# Designing a minibinder against Trypanosoma poly(A)-binding protein

The target is poly(A)-binding protein from Trypanosoma, possibly a single domain of it.

Target sequence: GSSLASQGQNLSTVLANLTPEQQKNVLGERLYNHIVAINPAAAAKVTGMLLEMDNGEILNLLDTPGLLDAKVQEALEVLNRHMNV

Starting binder sequence: DEEELDLEDLSPEEFKKYWKAFMKLRFEYKDDFDDAFEENADDIESEEDALELLKELGAEIAEKIEDDEETDDTLDDFVEVMYVKYLRILEQ

Computed backbone of the complex, before any changes:
């Protein structure tokens, strides 16, 4: 049957035709979709923080949920420290 | 009164609007922040130094975008993201 499991490969193909800034837009939406399930209140800002990484590194995180979760937690700790929240 | 975006409960449509404004700021101003940080790198020895520089740049941008309410809503978040970026550089 059709498979949604190949999204990582589909994402790489989609990005190959895009400029680096266009890639950031696509990657940002994908990061947000993952992060909103973890912490919806911080998801948009954490997405912005993670976009400072190279796009290849972001793709690796999107393909590796455990690493992505760890990066999200790290970003949340930084936000909590600097927002006085 | 339509405060700044409530990041705790963004619908997909609200996120796209926020993200578009954020990326516009990044596209237009990220290089200015990077250049300012590089030019002042020897003077930036602490978190307070970095924050002061970035707040000054943010204030200049706020004056430039007074007529663009969508972009103004995300400006503080953009400045904070750049601040976090530079804090991590200082720690290394």
């Amino acid at each position: 049957g059709s498979s949604l499991a190949s999204q990582g490969q589909n994402l790489s193909t989609v990005l190959a035709n895009l400029t680096p800034e266009q890639q950031k837009n696509v990657l940002g939406e994908r990061l947000y979709n993952h992060i909103v399930a973890i912490n919806p209140a911080a998801a948009a800002k954490v997405t912005g923080m993670l976009l400072e990484m190279d796009n290849g590194e972001i793709l690796n995180l999107l393909d590796t949920p455990g690493l992505l979760d760890a990066k999200v937690q790290e970003a949340l700790e930084v936000l909590n420290r600097h927002m006085n929240v | 009164d339509e405060e700044e975006l409530d990041l705790e409960d963004l619908s997909p449509e609200e996120f796209k609007k926020y993200w578009k404004a954020f990326m516009k700021l990044r596209f237009e101003y990220k290089d200015d922040f990077d250049d300012a940080f590089e030019e002042n790198a020897d003077d930036i020895e602490s978190e307070e130094d970095a924050l002061e520089l970035l707040k000054e740049l943010g204030a200049e941008i706020a004056e430039k975008i007074e007529d663009d309410e969508e972009t103004d809503d995300t400006l503080d978040d953009f400045v904070e993201v750049m601040y976090v970026k530079y804090l991590r550089i200082l720690e290394q």

All structures and binding outcomes here are computed predictions, not measurements.

## Round 1

Problem: The template, meaning the best design so far, is at first the starting binder. Its F27, in helix 1, rests against the target's E21. Should F27->N be avoided?

Solution: No, it boosts predicted binding, and the variant becomes the template. N27 still touches E21 and adds a hydrogen bond to the target's N25, so an amide probably suits this polar patch better than a ring. Elsewhere, binder V81 meets target K45, while binder D77 loses its salt bridge and E8 and V84 lose some packing.

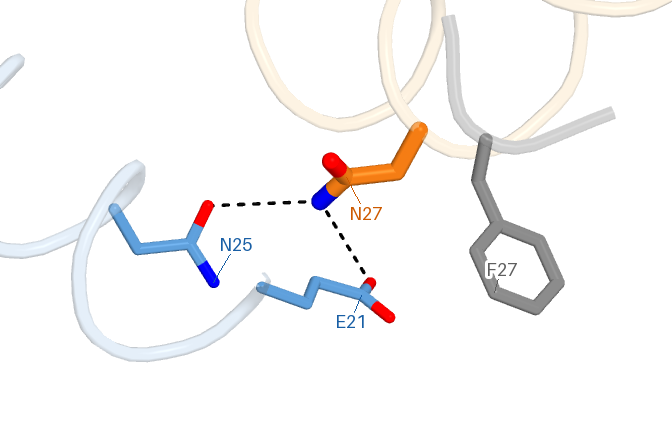
F27->N beside the target's E21 and N25, with the old side chain gray, the new one orange and target residues blue. Each close-up shows one of several predicted models, with close polar atoms joined by dashes; some don't hold up in repeat predictions, and the text doesn't count them.

## Round 2

Problem: Binder Y18, in helix 1, packs against the target's A44. Is the Y18->H variant worth pursuing?

Solution: Not for binding; the prediction is about the same, and the template stays. H18 only grazes A44, and binder W19 and V84 slip off target L51 and M49. A smaller polar ring seems tolerable here.

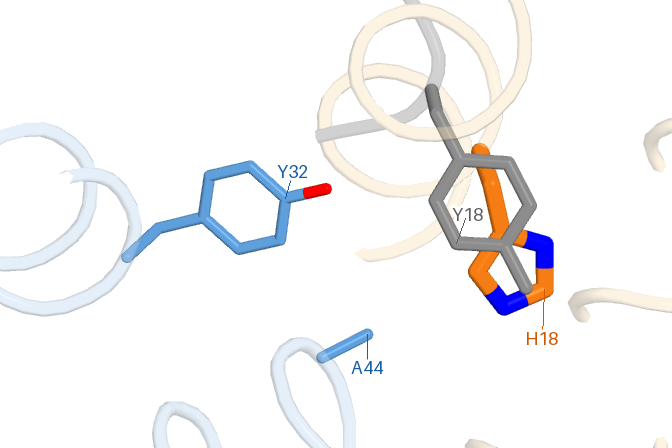
Y18->H with the target's Y32 and A44.

## Round 3

Problem: Binder Y18 still lies against target A44. Were the binder to carry Y18->F, how would it fare relative to the template?

Solution: Far worse, by prediction, so Y18 stays. F18 still meets A44, but the pose shifts, and among several rearrangements binder M23 leaves target N25 and binder E80 loses its packing on target K45. Tyrosine and histidine both have a polar group that phenylalanine lacks. That may matter, though the contacts reveal no partner for it.

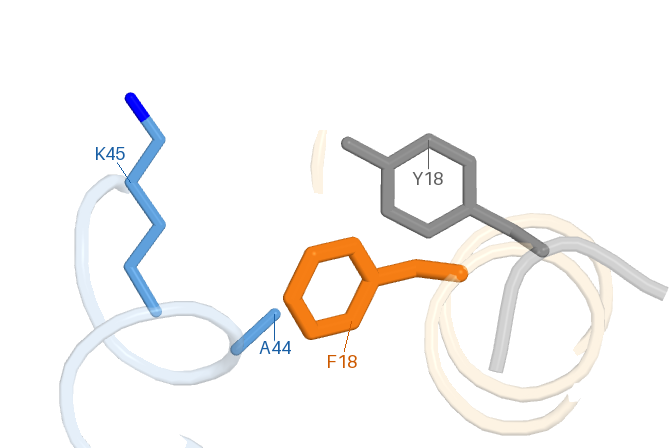
Y18->F near the target's A44 and K45, with the old binder laid onto the new pose.

## Round 4

Problem: Binder R26, in helix 1, packs on target L51 and forms a salt bridge with E52, although it lies near the target's positive K24. If R26->W were adopted, would it be worth keeping?

Solution: No, predicted binding declines sharply, and the change is dropped. W26 lies against L51 and E52 but cannot form the salt bridge. That charge pair apparently outweighs any relief from repulsion by K24.

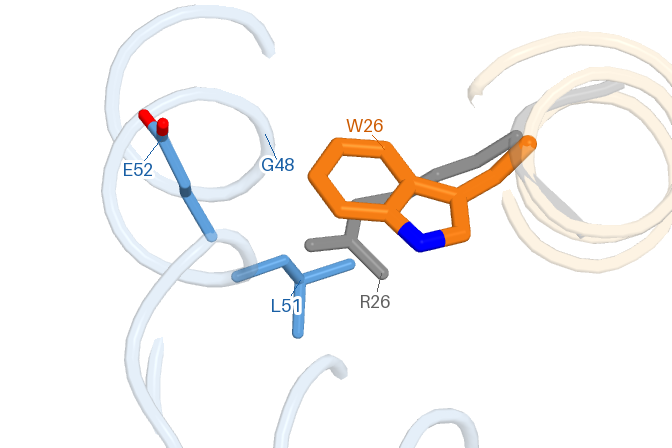
R26->W near the target's G48, L51 and E52, with the old binder laid onto the new pose.

## Round 5

Problem: Binder K85, in helix 3, also leans on target E52 and forms a salt bridge with it. Should K85->S be avoided?

Solution: Yes, predicted binding drops steeply, so K85 remains. The variant cannot be placed on the target with confidence. Serine is short and uncharged, and the missing salt bridge is a likely cause.

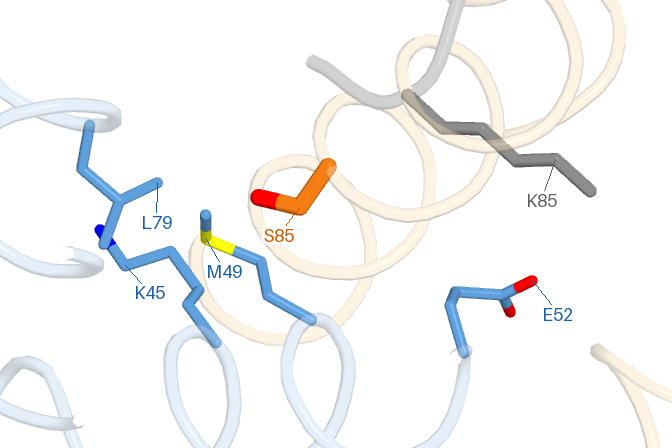
K85->S near the target's K45, M49, E52 and L79, with the variant laid onto the template's pose.

## Round 6

Problem: Binder R88, in helix 3, only brushes the target's M49, V78 and H82. Is the R88->A variant worth pursuing?

Solution: No, it is predicted to bind worse and is set aside. A88 makes no lasting contact with the target. Even light coverage of this largely nonpolar patch may help, and alanine is probably too short to supply it.

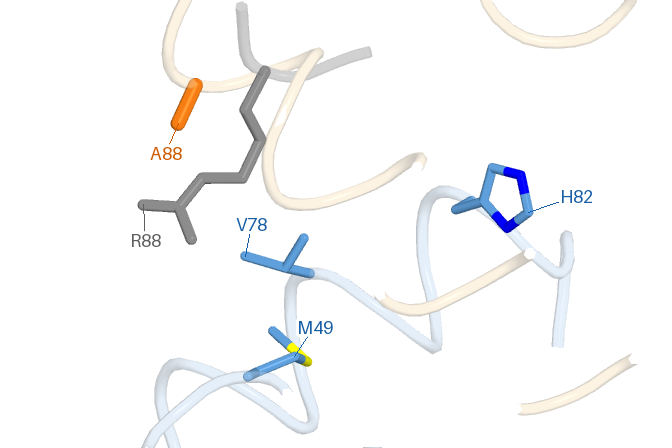
R88->A with the target's M49, V78 and H82.

## Round 7

Problem: Binder K64, in helix 2, has no regular contact with the target. Binder E80, in helix 3, packs on target K45 and M83 and forms a salt bridge with K45. With K64->E and E80->D together, how would the binder fare?

Solution: Likely worse than the template, so neither is kept. E64 stays out of contact, D80 preserves the glutamate's contacts, and binder D77 regains its salt bridge to K45. The contacts do not explain the decline, and neither change can be singled out.

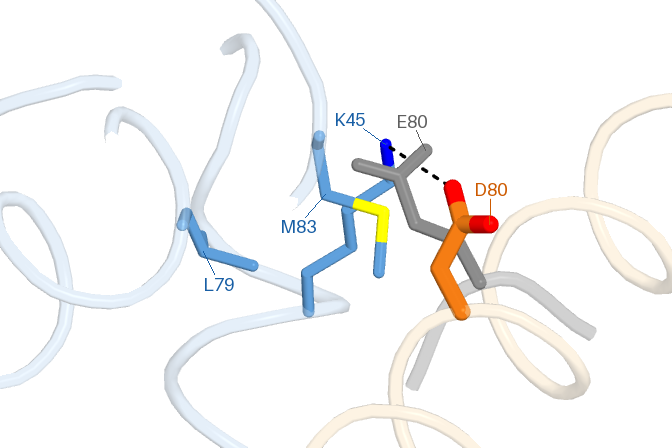
E80->D with the target's K45, L79 and M83.

## Round 8

Problem: Binder K16, in helix 1, just reaches target E29, while binder L87, in helix 3, packs on target H82. If K16->Q and L87->A were adopted, would they be worth keeping?

Solution: Yes, predicted binding improves, and both enter the template. Q16 hydrogen-bonds to target N33, and A87 still touches H82. Binder L7 also settles on target A41, and the backbone of binder F15 hydrogen-bonds to target Y32. The added polar contacts may help, but the credit belongs to the pair.

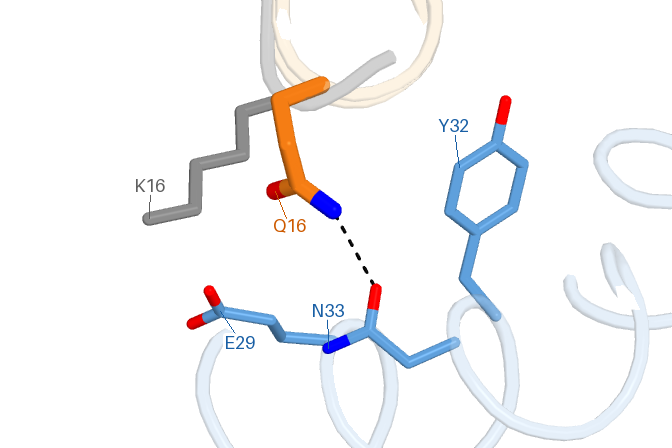
K16->Q with the target's E29, Y32 and N33.

## Round 9

Problem: Binder K30, in helix 1, forms a salt bridge with target E52. Binder E80 forms one with target K45 and packs on K45 and M83. Should the combination of K30->R and E80->Y be avoided?

Solution: Yes, predicted binding falls sharply, and the template stands. No reliable pose emerges. Arginine retains a positive charge whereas tyrosine replaces an acid with a bulky neutral ring, which makes E80->Y the likelier cause, though it is not tested alone.

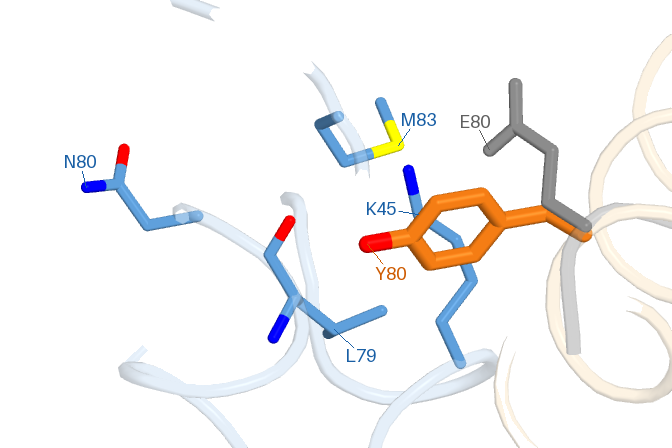
E80->Y near the target's K45, L79 and M83, with the variant laid onto the template's pose.

## Round 10

Problem: Binder F15, in helix 1, packs against the target's Y32, V36 and P40, and its backbone hydrogen-bonds to Y32. Is the F15->L variant worth pursuing?

Solution: Yes, it is predicted to bind better and becomes the template. L15 keeps the hydrogen bond and the contacts with V36 and P40, but no longer packs on Y32. Since it gains no contact, the benefit may come from a smaller hydrophobic side chain fitting more comfortably.

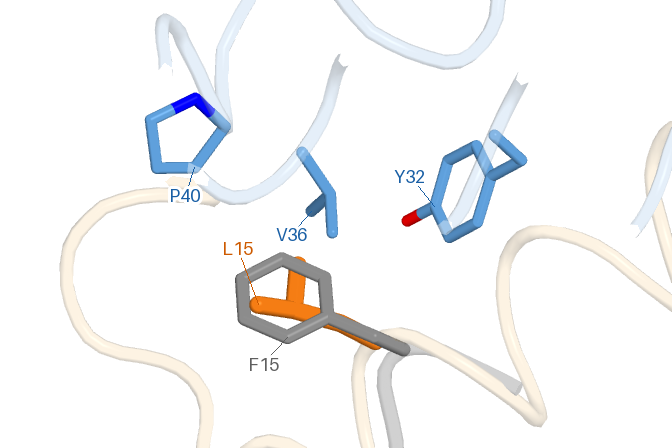
F15->L with the target's Y32, V36 and P40.

## Round 11

Problem: Binder R88 now packs on target V78. Were the binder to carry R88->I, how would it fare?

Solution: Likely on par with the template, which keeps R88. I88 packs on V78 too. Taken with the alanine result, this suggests that the position needs some bulk more than it needs a charge.

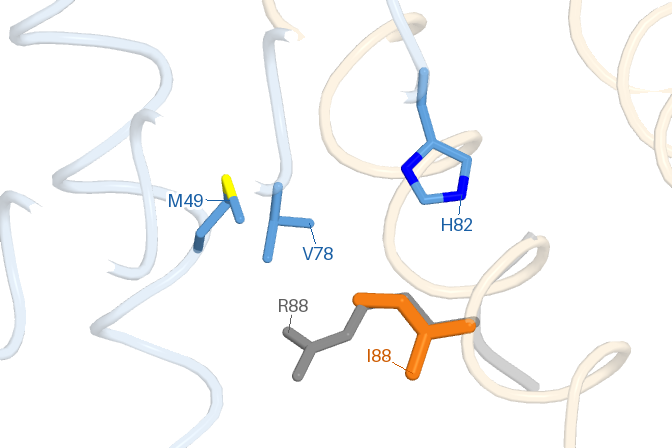
R88->I with the target's M49, V78 and H82.

## Round 12

Problem: The binder's own K24, in helix 1, makes no persistent contact with the target. If K24->E were adopted, would it be worth keeping?

Solution: Not especially; predicted binding barely changes, and the template stays. E24 is also clear of the target, which probably explains the tolerance. Binder D77 loses its salt bridge to target K45 and binder V84 leaves target H82, at no evident cost.

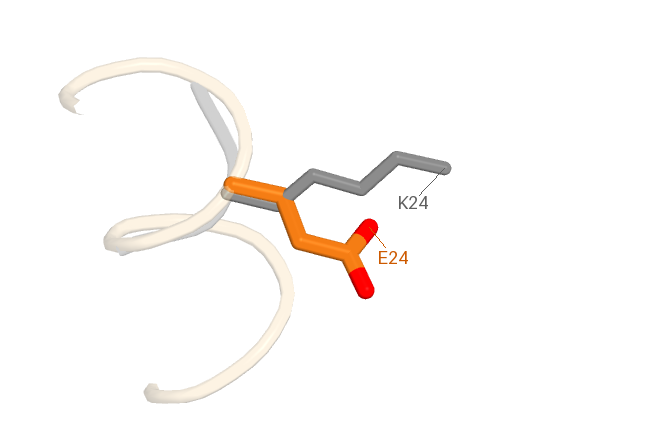
K24->E on the binder, with no target residue close enough to draw.

## Round 13

Problem: Binder K17, also in helix 1, has no stable partner on the target. Should K17->E be avoided?

Solution: Not necessarily; it is neutral for predicted binding, and is not carried forward. E17 finds no partner either, so its reversed charge probably has little effect on the target.

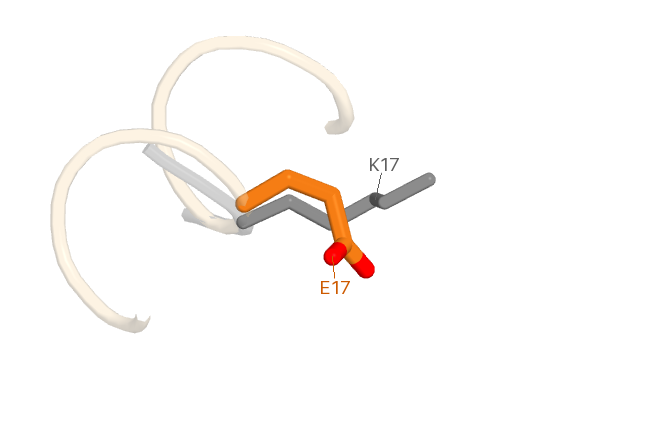
K17->E, with no target residue close enough to draw.

## Round 14

Problem: Binder E8, in the loop before helix 1, skims the target's P40 and A41. Is the E8->D variant worth pursuing?

Solution: Not for binding; the prediction is essentially unchanged, and E8 stays. D8 skims the same residues. Neither offers a charged partner, so the length of the acid seems to matter little.

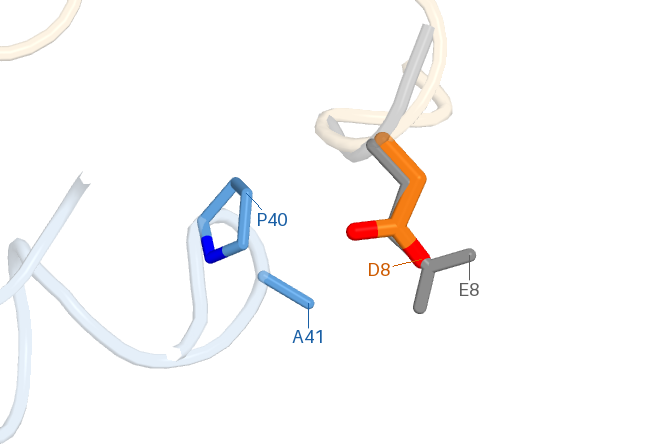
E8->D with the target's P40 and A41.

## Round 15

Problem: Binder F22, in helix 1, lies over the target's A44 and G48. Were the binder to carry F22->M, how would it fare?

Solution: Likely worse than the template, so F22 remains. M22 touches A44 and target K45 but gives up G48. Glycine leaves a flat opening on a helix, which a broad ring probably covers better than a flexible chain.

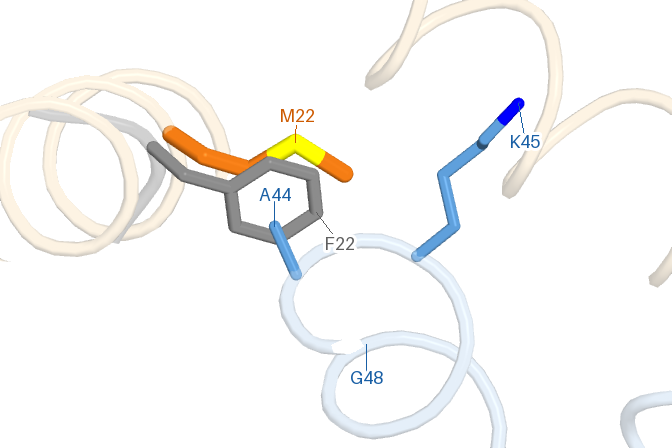
F22->M with the target's A44, K45 and G48.

## Round 16

Problem: Binder Y18 packs on target A44, while binder R26 packs on target L51 and forms a salt bridge with E52. If Y18->F and R26->Y were adopted together, would they be worth keeping?

Solution: No, predicted binding declines, and both are dropped. F18 still meets A44. Y26 offers E52 a hydrogen bond in place of the salt bridge, and both it and binder W19 are off L51. Either change could contribute, since Y18->F and the removal of R26's charge each fared badly before.

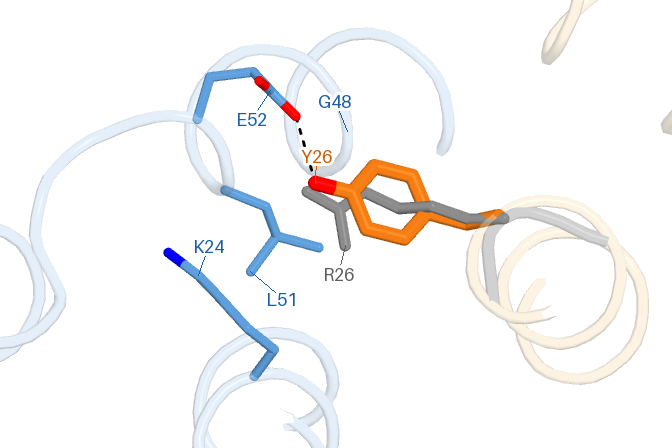
R26->Y with the target's K24, G48, L51 and E52.

## Round 17

Problem: Binder K85 still rests on target E52 and pairs with its charge. Should K85->M be avoided?

Solution: Yes, predicted binding drops a long way, and K85 stays. As with serine, the binder's placement becomes uncertain. Methionine has much of lysine's length but no charge, which points to the salt bridge as the feature that matters.

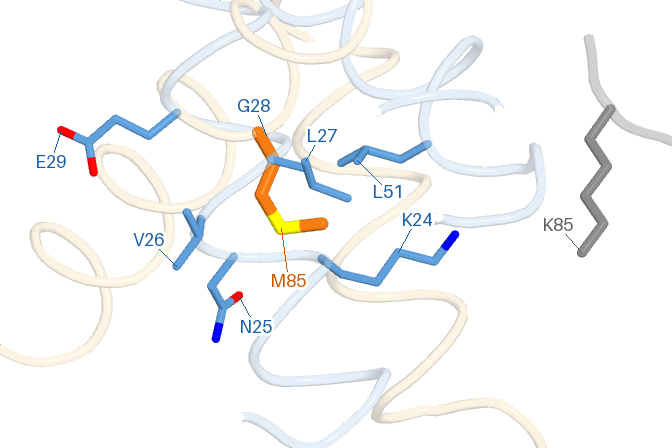
K85->M with target residues including N25, G28, E29 and L51, the variant laid onto the template's pose.

## Round 18

Problem: Binder L7, in the opening loop, packs on target A41. Binder D77, in helix 3, touches target K45 and forms a salt bridge with it. Is the variant with L7->W and D77->E worth pursuing?

Solution: Not for binding; it is predicted to match the template, which stays. W7 packs on A41, and E77 touches K45 without the salt bridge. Binder W19 gains a hydrogen bond to target E29, while binder L15, Y18 and W19 lose contact with target V36, A44 and L51 respectively. Gains and losses may cancel.

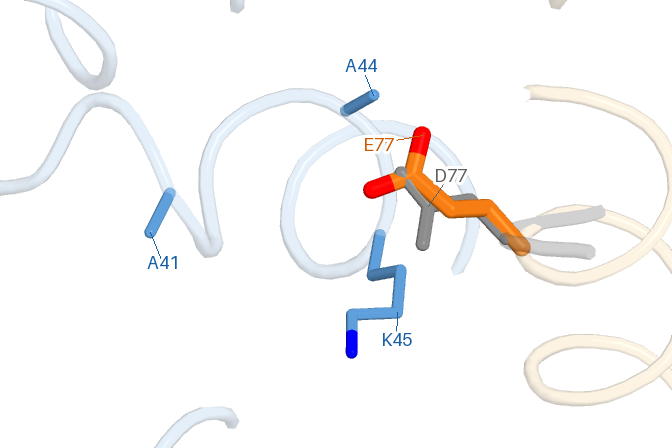
D77->E with the target's A41, A44 and K45.

## What the predictions favor

The best design is the template from round 10. It carries F15->L, K16->Q, F27->N and L87->A, and is predicted to bind far better than the starting binder, with a confidently modelled interface.

Final binder sequence: DEEELDLEDLSPEELQKYWKAFMKLRNEYKDDFDDAFEENADDIESEEDALELLKELGAEIAEKIEDDEETDDTLDDFVEVMYVKYARILEQ

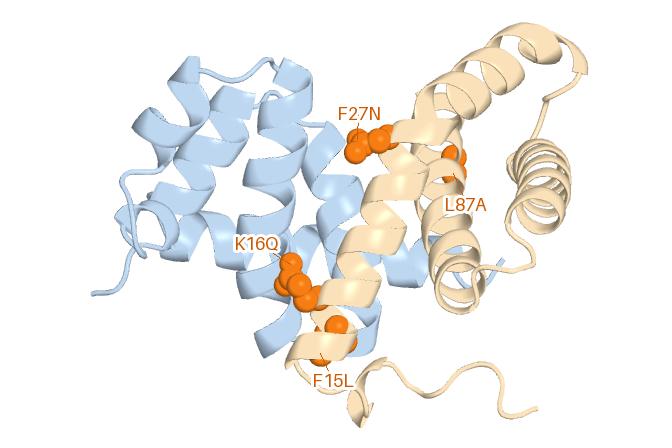
The final complex, with the target pale blue, the binder pale orange and the side chains that differ from the start as orange spheres.

The predictions favor positive charge around the target's E52, supplied by binder R26, K30 and K85, with the clearest evidence for R26 and K85. The target's K45 is met by binder D77 and E80. The D77 salt bridge appears dispensable, while glutamate is the safer choice at 80, although both alternatives there came with a second change.

In helix 1, the favored binder residues are leucine at 15 against target V36 and P40, a polar ring at 18 beside A44, phenylalanine at 22 over A44 and G48, and asparagine at 27 for N25. Binder W19 and M23 add packing around target L51 but were never varied.

In helix 3, binder V81 and V84, also untested, cover target M49, and position 88 does best with enough bulk to reach V78. Alanine at 87 and glutamine at 16 are supported only as a pair. The changes tried at binder positions 7, 8, 17 and 24 make little predicted difference.

The predictions argue against removing the charge at binder 26 or 85, shrinking 88 to alanine, putting methionine at 22, or stripping the hydroxyl from Y18.